User: The target is crossover junction endodeoxyribonuclease RusA from Actinomycetes.

Target sequence: MTAILLGCDIPAAIICADVATGVAEPAITITVHGLPAPQGSKRHVGRGIMVESSAKVKPWRTDVKHAALAIVEALPDWTVLDGPLAVAMTFTFDRPKGHYRTGRNAHLLRETAPTRPAGMPDLSKLVRSTEDALTGVVWKDDARVVEYVRLGKWYAETDADDVLSVPGCVIHVWPLDEAVNTR

Starting minibinder: QIEEYAEVYEEAYRLYRLLGRKLEGAEEEIQQAFRSLIVAAAKGDPDEEAEFRKLLRVNERLREAYEQ

Reply: Every structure and binding call here comes from prediction, not measurement.

User: If we change the binder's Ile2 to Leu, do we lose predicted affinity?

Reply: No, we gain it. Both residues rest against the target's Ala70 from the start of the binder's first helix, and binder Ala42 now reaches Ala70 too. Leucine's shape may suit this small hydrophobic surface better. This candidate becomes the incumbent.

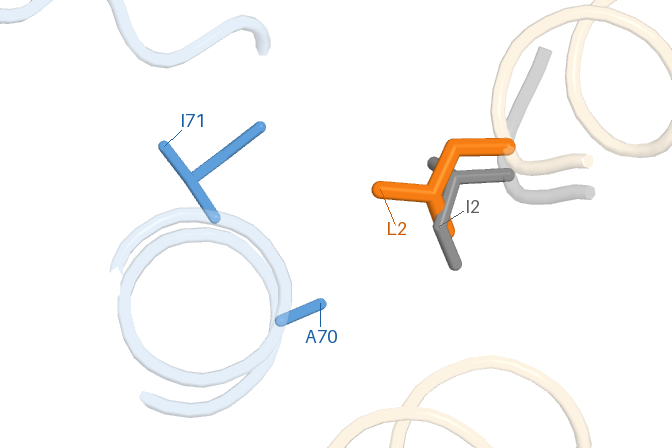
Ile2 to Leu near Ala70 and Ile71, with the old side chain gray, the new one orange and target residues blue. These views use one predicted model apiece and draw its polar contacts as dashes; only those that persist from model to model count as bonds in the text.

User: Does Ile38 to Met leave modelled binding intact?

Reply: Yes, and it improves it greatly, so Met38 is carried forward. In the second helix, isoleucine lies against target His66, whereas methionine only grazes His66, Ala67 and Ala70. Binder Ala42 also loses its Ala70 contact. Flexibility may help, but these contacts don't explain so large a gain.

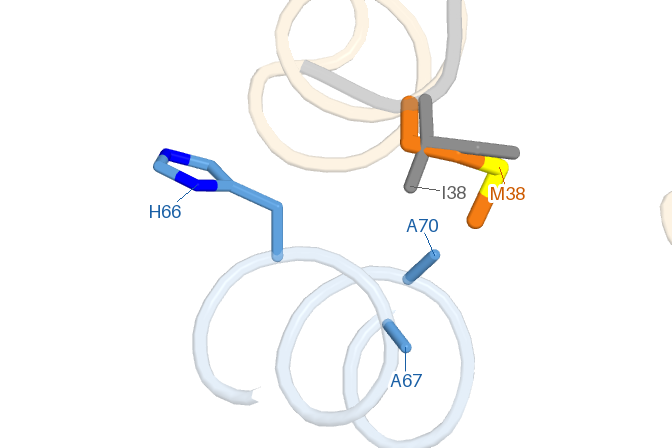
Ile38 to Met beside target His66, Ala67 and Ala70.

User: In the model, does Leu2 to Phe tighten or loosen the complex?

Reply: It loosens it. Phenylalanine still meets target Ala70, and binder Arg35 gains a hydrogen bond to the backbone of target Pro59. The rigid ring perhaps fits less comfortably than leucine, which stays.

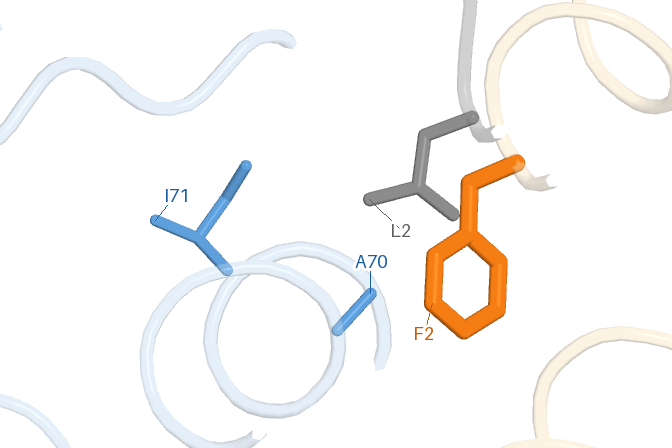
Leu2 to Phe beside target Ala70 and Ile71.

User: Should Arg17 to Tyr together with Arg35 to Asn be avoided?

Reply: Yes, predicted binding drops sharply, and the candidate has no reliable placement. In the incumbent, Arg17 on the first helix forms salt bridges with target Asp94 and Glu157 and hydrogen-bonds to the Ser165 backbone. Arg35 on the second lies along target Pro59 and Thr62 and pairs with Asp63. Removing positive charge from both acidic sites may be the cause, but neither substitution can be singled out.

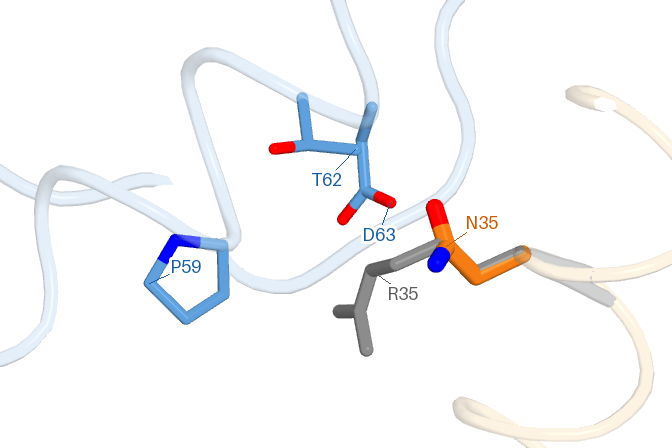
Arg35 to Asn, overlaid on the incumbent's pose, near target Pro59, Thr62 and Asp63.

User: Would Gln31 to Ser tighten or loosen the predicted grip?

Reply: Neither, likely. Glutamine, in the second helix, touches the target's loop at Gly34 and Leu35, while the shorter serine makes no lasting contact. Binder Arg35 gains a hydrogen bond to the target's Pro59 backbone. Glutamine's contact seems dispensable, but the incumbent stands.

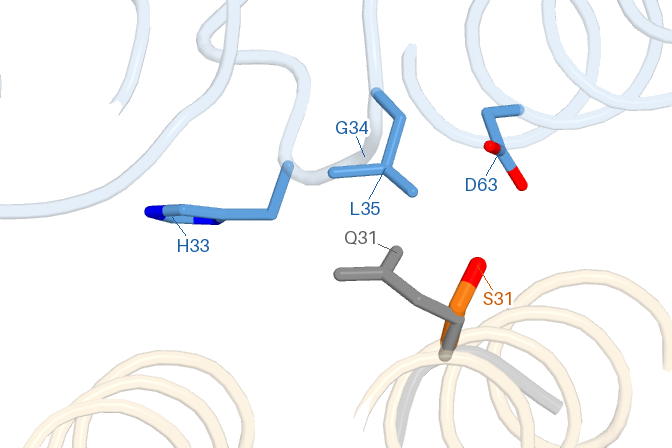
Gln31 to Ser near target His33, Gly34 and Leu35.

User: Should I expect Gln31 to Arg with Met38 to Arg to leave binding intact, or change it?

Reply: Expect a large change for the worse, with no dependable docking. Long, charged side chains replace the binder's contact with target Gly34 and Leu35 and its light touch on His66, Ala67 and Ala70. These mostly nonpolar surfaces may accommodate charge poorly, though either substitution could be responsible.

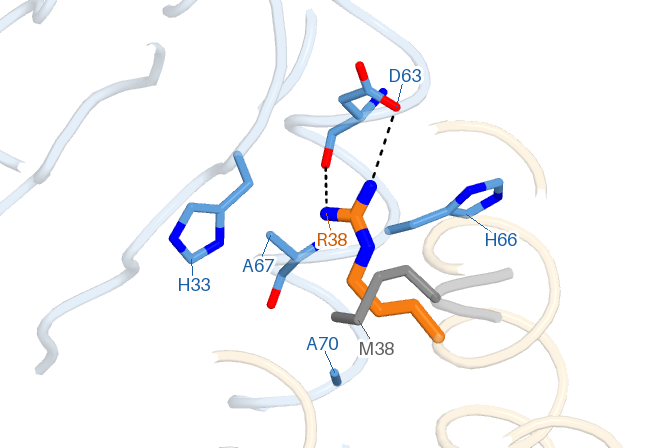
Met38 to Arg near target Asp63, His66, Ala67 and Ala70.

User: If we change Arg17 to Lys, does computed affinity suffer?

Reply: Yes, it falls steeply. Lysine keeps the salt bridges to target Asp94 and Glu157 but loses the Ser165 backbone bond. Elsewhere, binder Arg21, Glu27 and Arg35 lose contacts with the target's Arg95 backbone, Leu35 and Thr62, respectively. Preserving the charge is apparently not enough, and Arg17 stays.

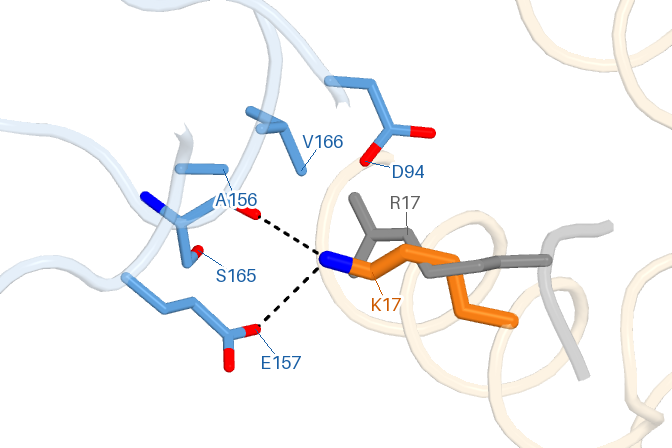
Arg17 to Lys among target Asp94, Glu157 and Ser165.

User: Does Ala6 to Val with Arg17 to His leave predicted binding intact?

Reply: No, it badly impairs it, leaving the binder's position uncertain. Ala6, in the first helix, only brushes target His33, and valine adds bulk there. Histidine is shorter than arginine and mostly neutral, so probably cannot reproduce its bonds to target Asp94, Glu157 and Ser165. The effects cannot be separated.

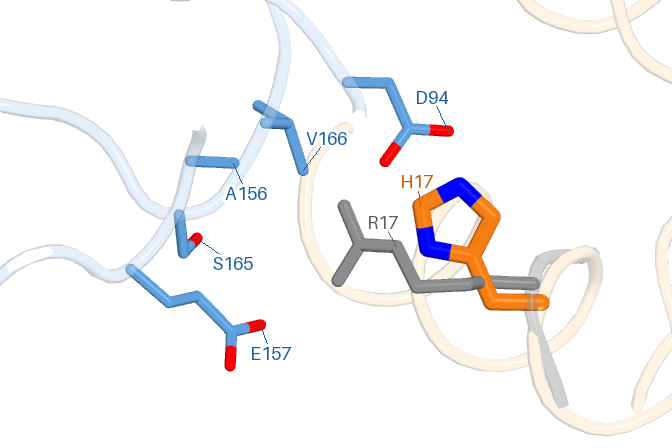
Arg17 to His, overlaid on the incumbent's pose, near target Asp94, Glu157 and Ser165.

User: Does Leu2 to Ile with Gln31 to Lys tighten or loosen the modelled complex?

Reply: It loosens it greatly, and no convincing arrangement emerges. The candidate gives up leucine's fit against target Ala70 and puts a charge where glutamine meets target Gly34 and Leu35. Both could hurt.

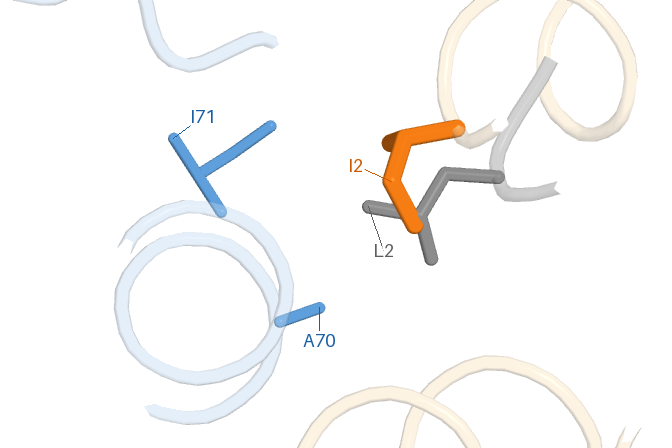
Leu2 to Ile near target Ala70 and Ile71.

User: Should Arg21 to Asp with Arg35 to Leu be avoided?

Reply: Yes, predicted binding collapses, without a trustworthy pose. Arg21, in the binder's loop, pairs with target Asp94 and hydrogen-bonds to the Arg95 backbone. Aspartate could repel Asp94, while leucine cannot replace Arg35's salt bridge to target Asp63. Their individual costs are unknown.

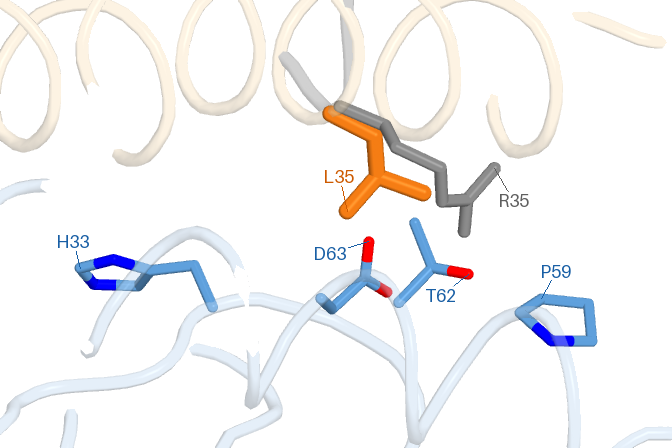
Arg35 to Leu, overlaid on the incumbent's pose, near target Pro59, Thr62 and Asp63.

User: Would Leu2 to Ile alone tighten or loosen the grip?

Reply: Loosen it, the model says, although both residues contact target Ala70. Leucine's greater preference for helices may matter. The loss is smaller than when Lys31 accompanies it, suggesting that the lysine does harm of its own.

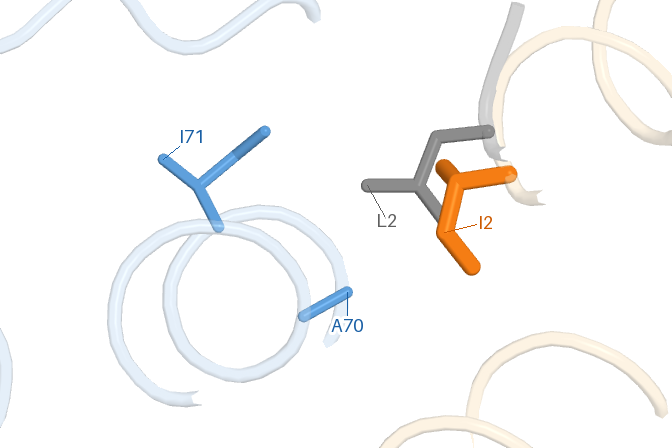
Leu2 to Ile beside target Ala70 and Ile71.

User: Should I expect Leu2 to Gln with Arg21 to Lys to change binding?

Reply: Yes, predicted binding is much worse. Polar glutamine scarcely reaches target Ala70, and binder Ala42 loses contact with target Leu69. Lysine retains arginine's bonds to target Asp94 and the Arg95 backbone. That points toward weakened hydrophobic packing, without clearing the lysine.

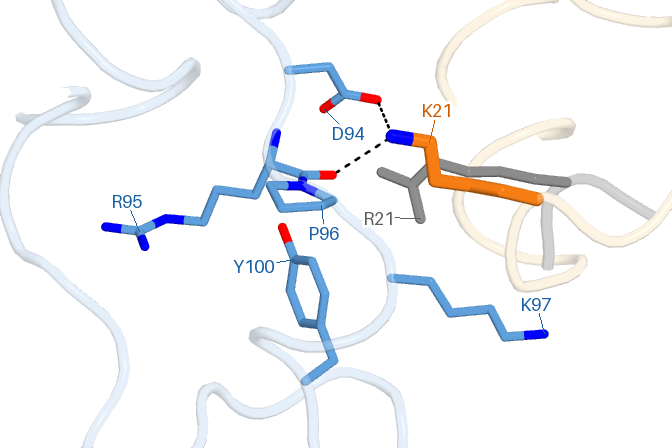
Arg21 to Lys near target Asp94, Arg95 and Pro96.

User: If we make Glu24 to Pro and Phe34 to His, do we lose predicted affinity?

Reply: No, we gain it, and both substitutions enter the incumbent. Neither residue at loop position 24 holds onto the target, while histidine in the second helix sits against target His33 as phenylalanine does. Proline might stiffen the loop, but the contacts don't reveal the source of the gain.

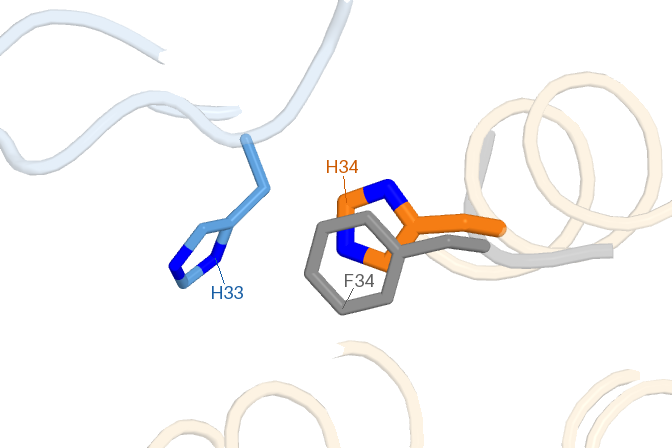
Phe34 to His beside target His33.

User: Does Tyr9 to Phe with Gln31 to Leu leave modelled binding intact?

Reply: Yes, and it improves it, so both are kept. Phenylalanine preserves the first helix's contacts with target His33 and Val166 without the hydroxyl. Leucine touches target Gly34 and Leu35, where the incumbent's glutamine now reaches only Leu35, though binder Glu27 loses contact with that residue. Greater hydrophobicity plausibly suits both sites, but the credit belongs to the pair.

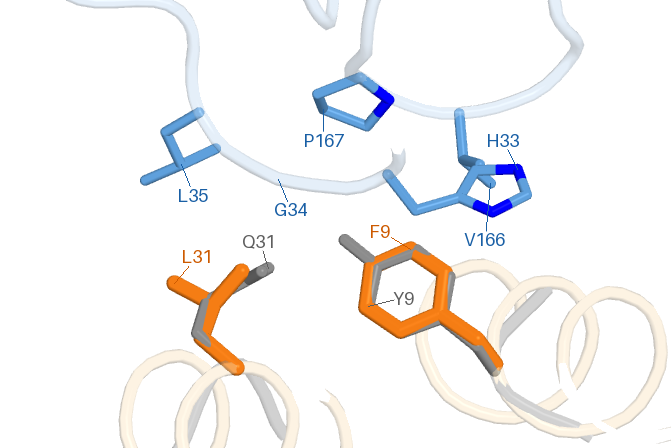
Tyr9 to Phe and Gln31 to Leu near target His33, Gly34, Leu35 and Val166.

User: Does Arg17 to Gln tighten or loosen the computed complex?

Reply: Neither; it is about the same, so the incumbent remains. Glutamine touches and hydrogen-bonds to target Asp94, giving up the salt bridges and the Ser165 backbone bond. Binder Tyr13 gains a hydrogen bond to Asp94, while binder Glu27 brings a like charge near it. Arginine's bonds are thus not essential in this background, and the missing backbone bond alone may not explain lysine's loss.

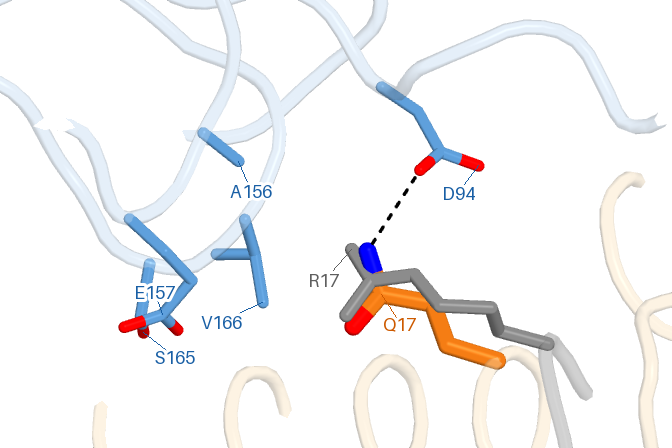
Arg17 to Gln among target Asp94, Glu157 and Ser165.

User: Which design comes out best, and what does this target want?

Reply: The best carries Leu2, Phe9, Pro24, Leu31, His34 and Met38. It is predicted to bind far better than the start, with a confidently modelled interface.

Final sequence: QLEEYAEVFEEAYRLYRLLGRKLPGAEEEILQAHRSLMVAAAKGDPDEEAEFRKLLRVNERLREAYEQ

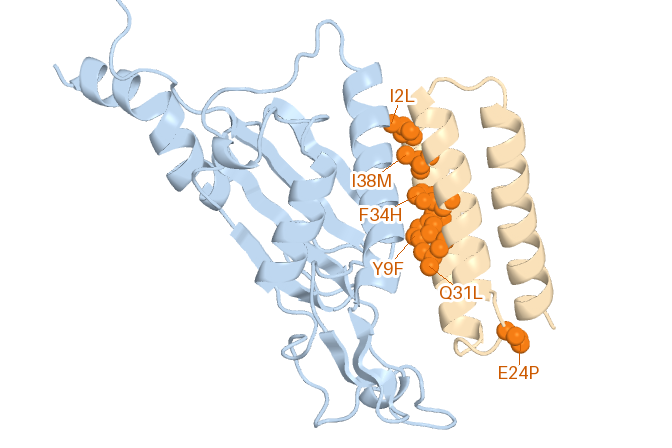
The whole final complex, with the target pale blue, the binder pale orange and side chains differing from the start as orange spheres.

The predictions favor nonpolar contacts: Leu2 against target Ala70, Met38 near target His66, and, as a pair, Phe9 against target His33 and Val166 with Leu31 against target Gly34 and Leu35. Pro24 and His34 are likewise favored together. Binder Glu10, Tyr13, Val39 and Ala42 also carry the interface, though their alternatives are untested.

Facing the target's acidic residues, the predictions favor keeping Arg17 at Asp94 and Glu157, Arg21 at Asp94, and Arg35 at Asp63, with glutamine tolerated at 17 in the final background. They argue against lysine at 17 and isoleucine or phenylalanine at 2. Less certainly, since the evidence comes from paired substitutions, they discourage glutamine at 2, positive charge at 31 or 38, and replacing Arg21 or Arg35.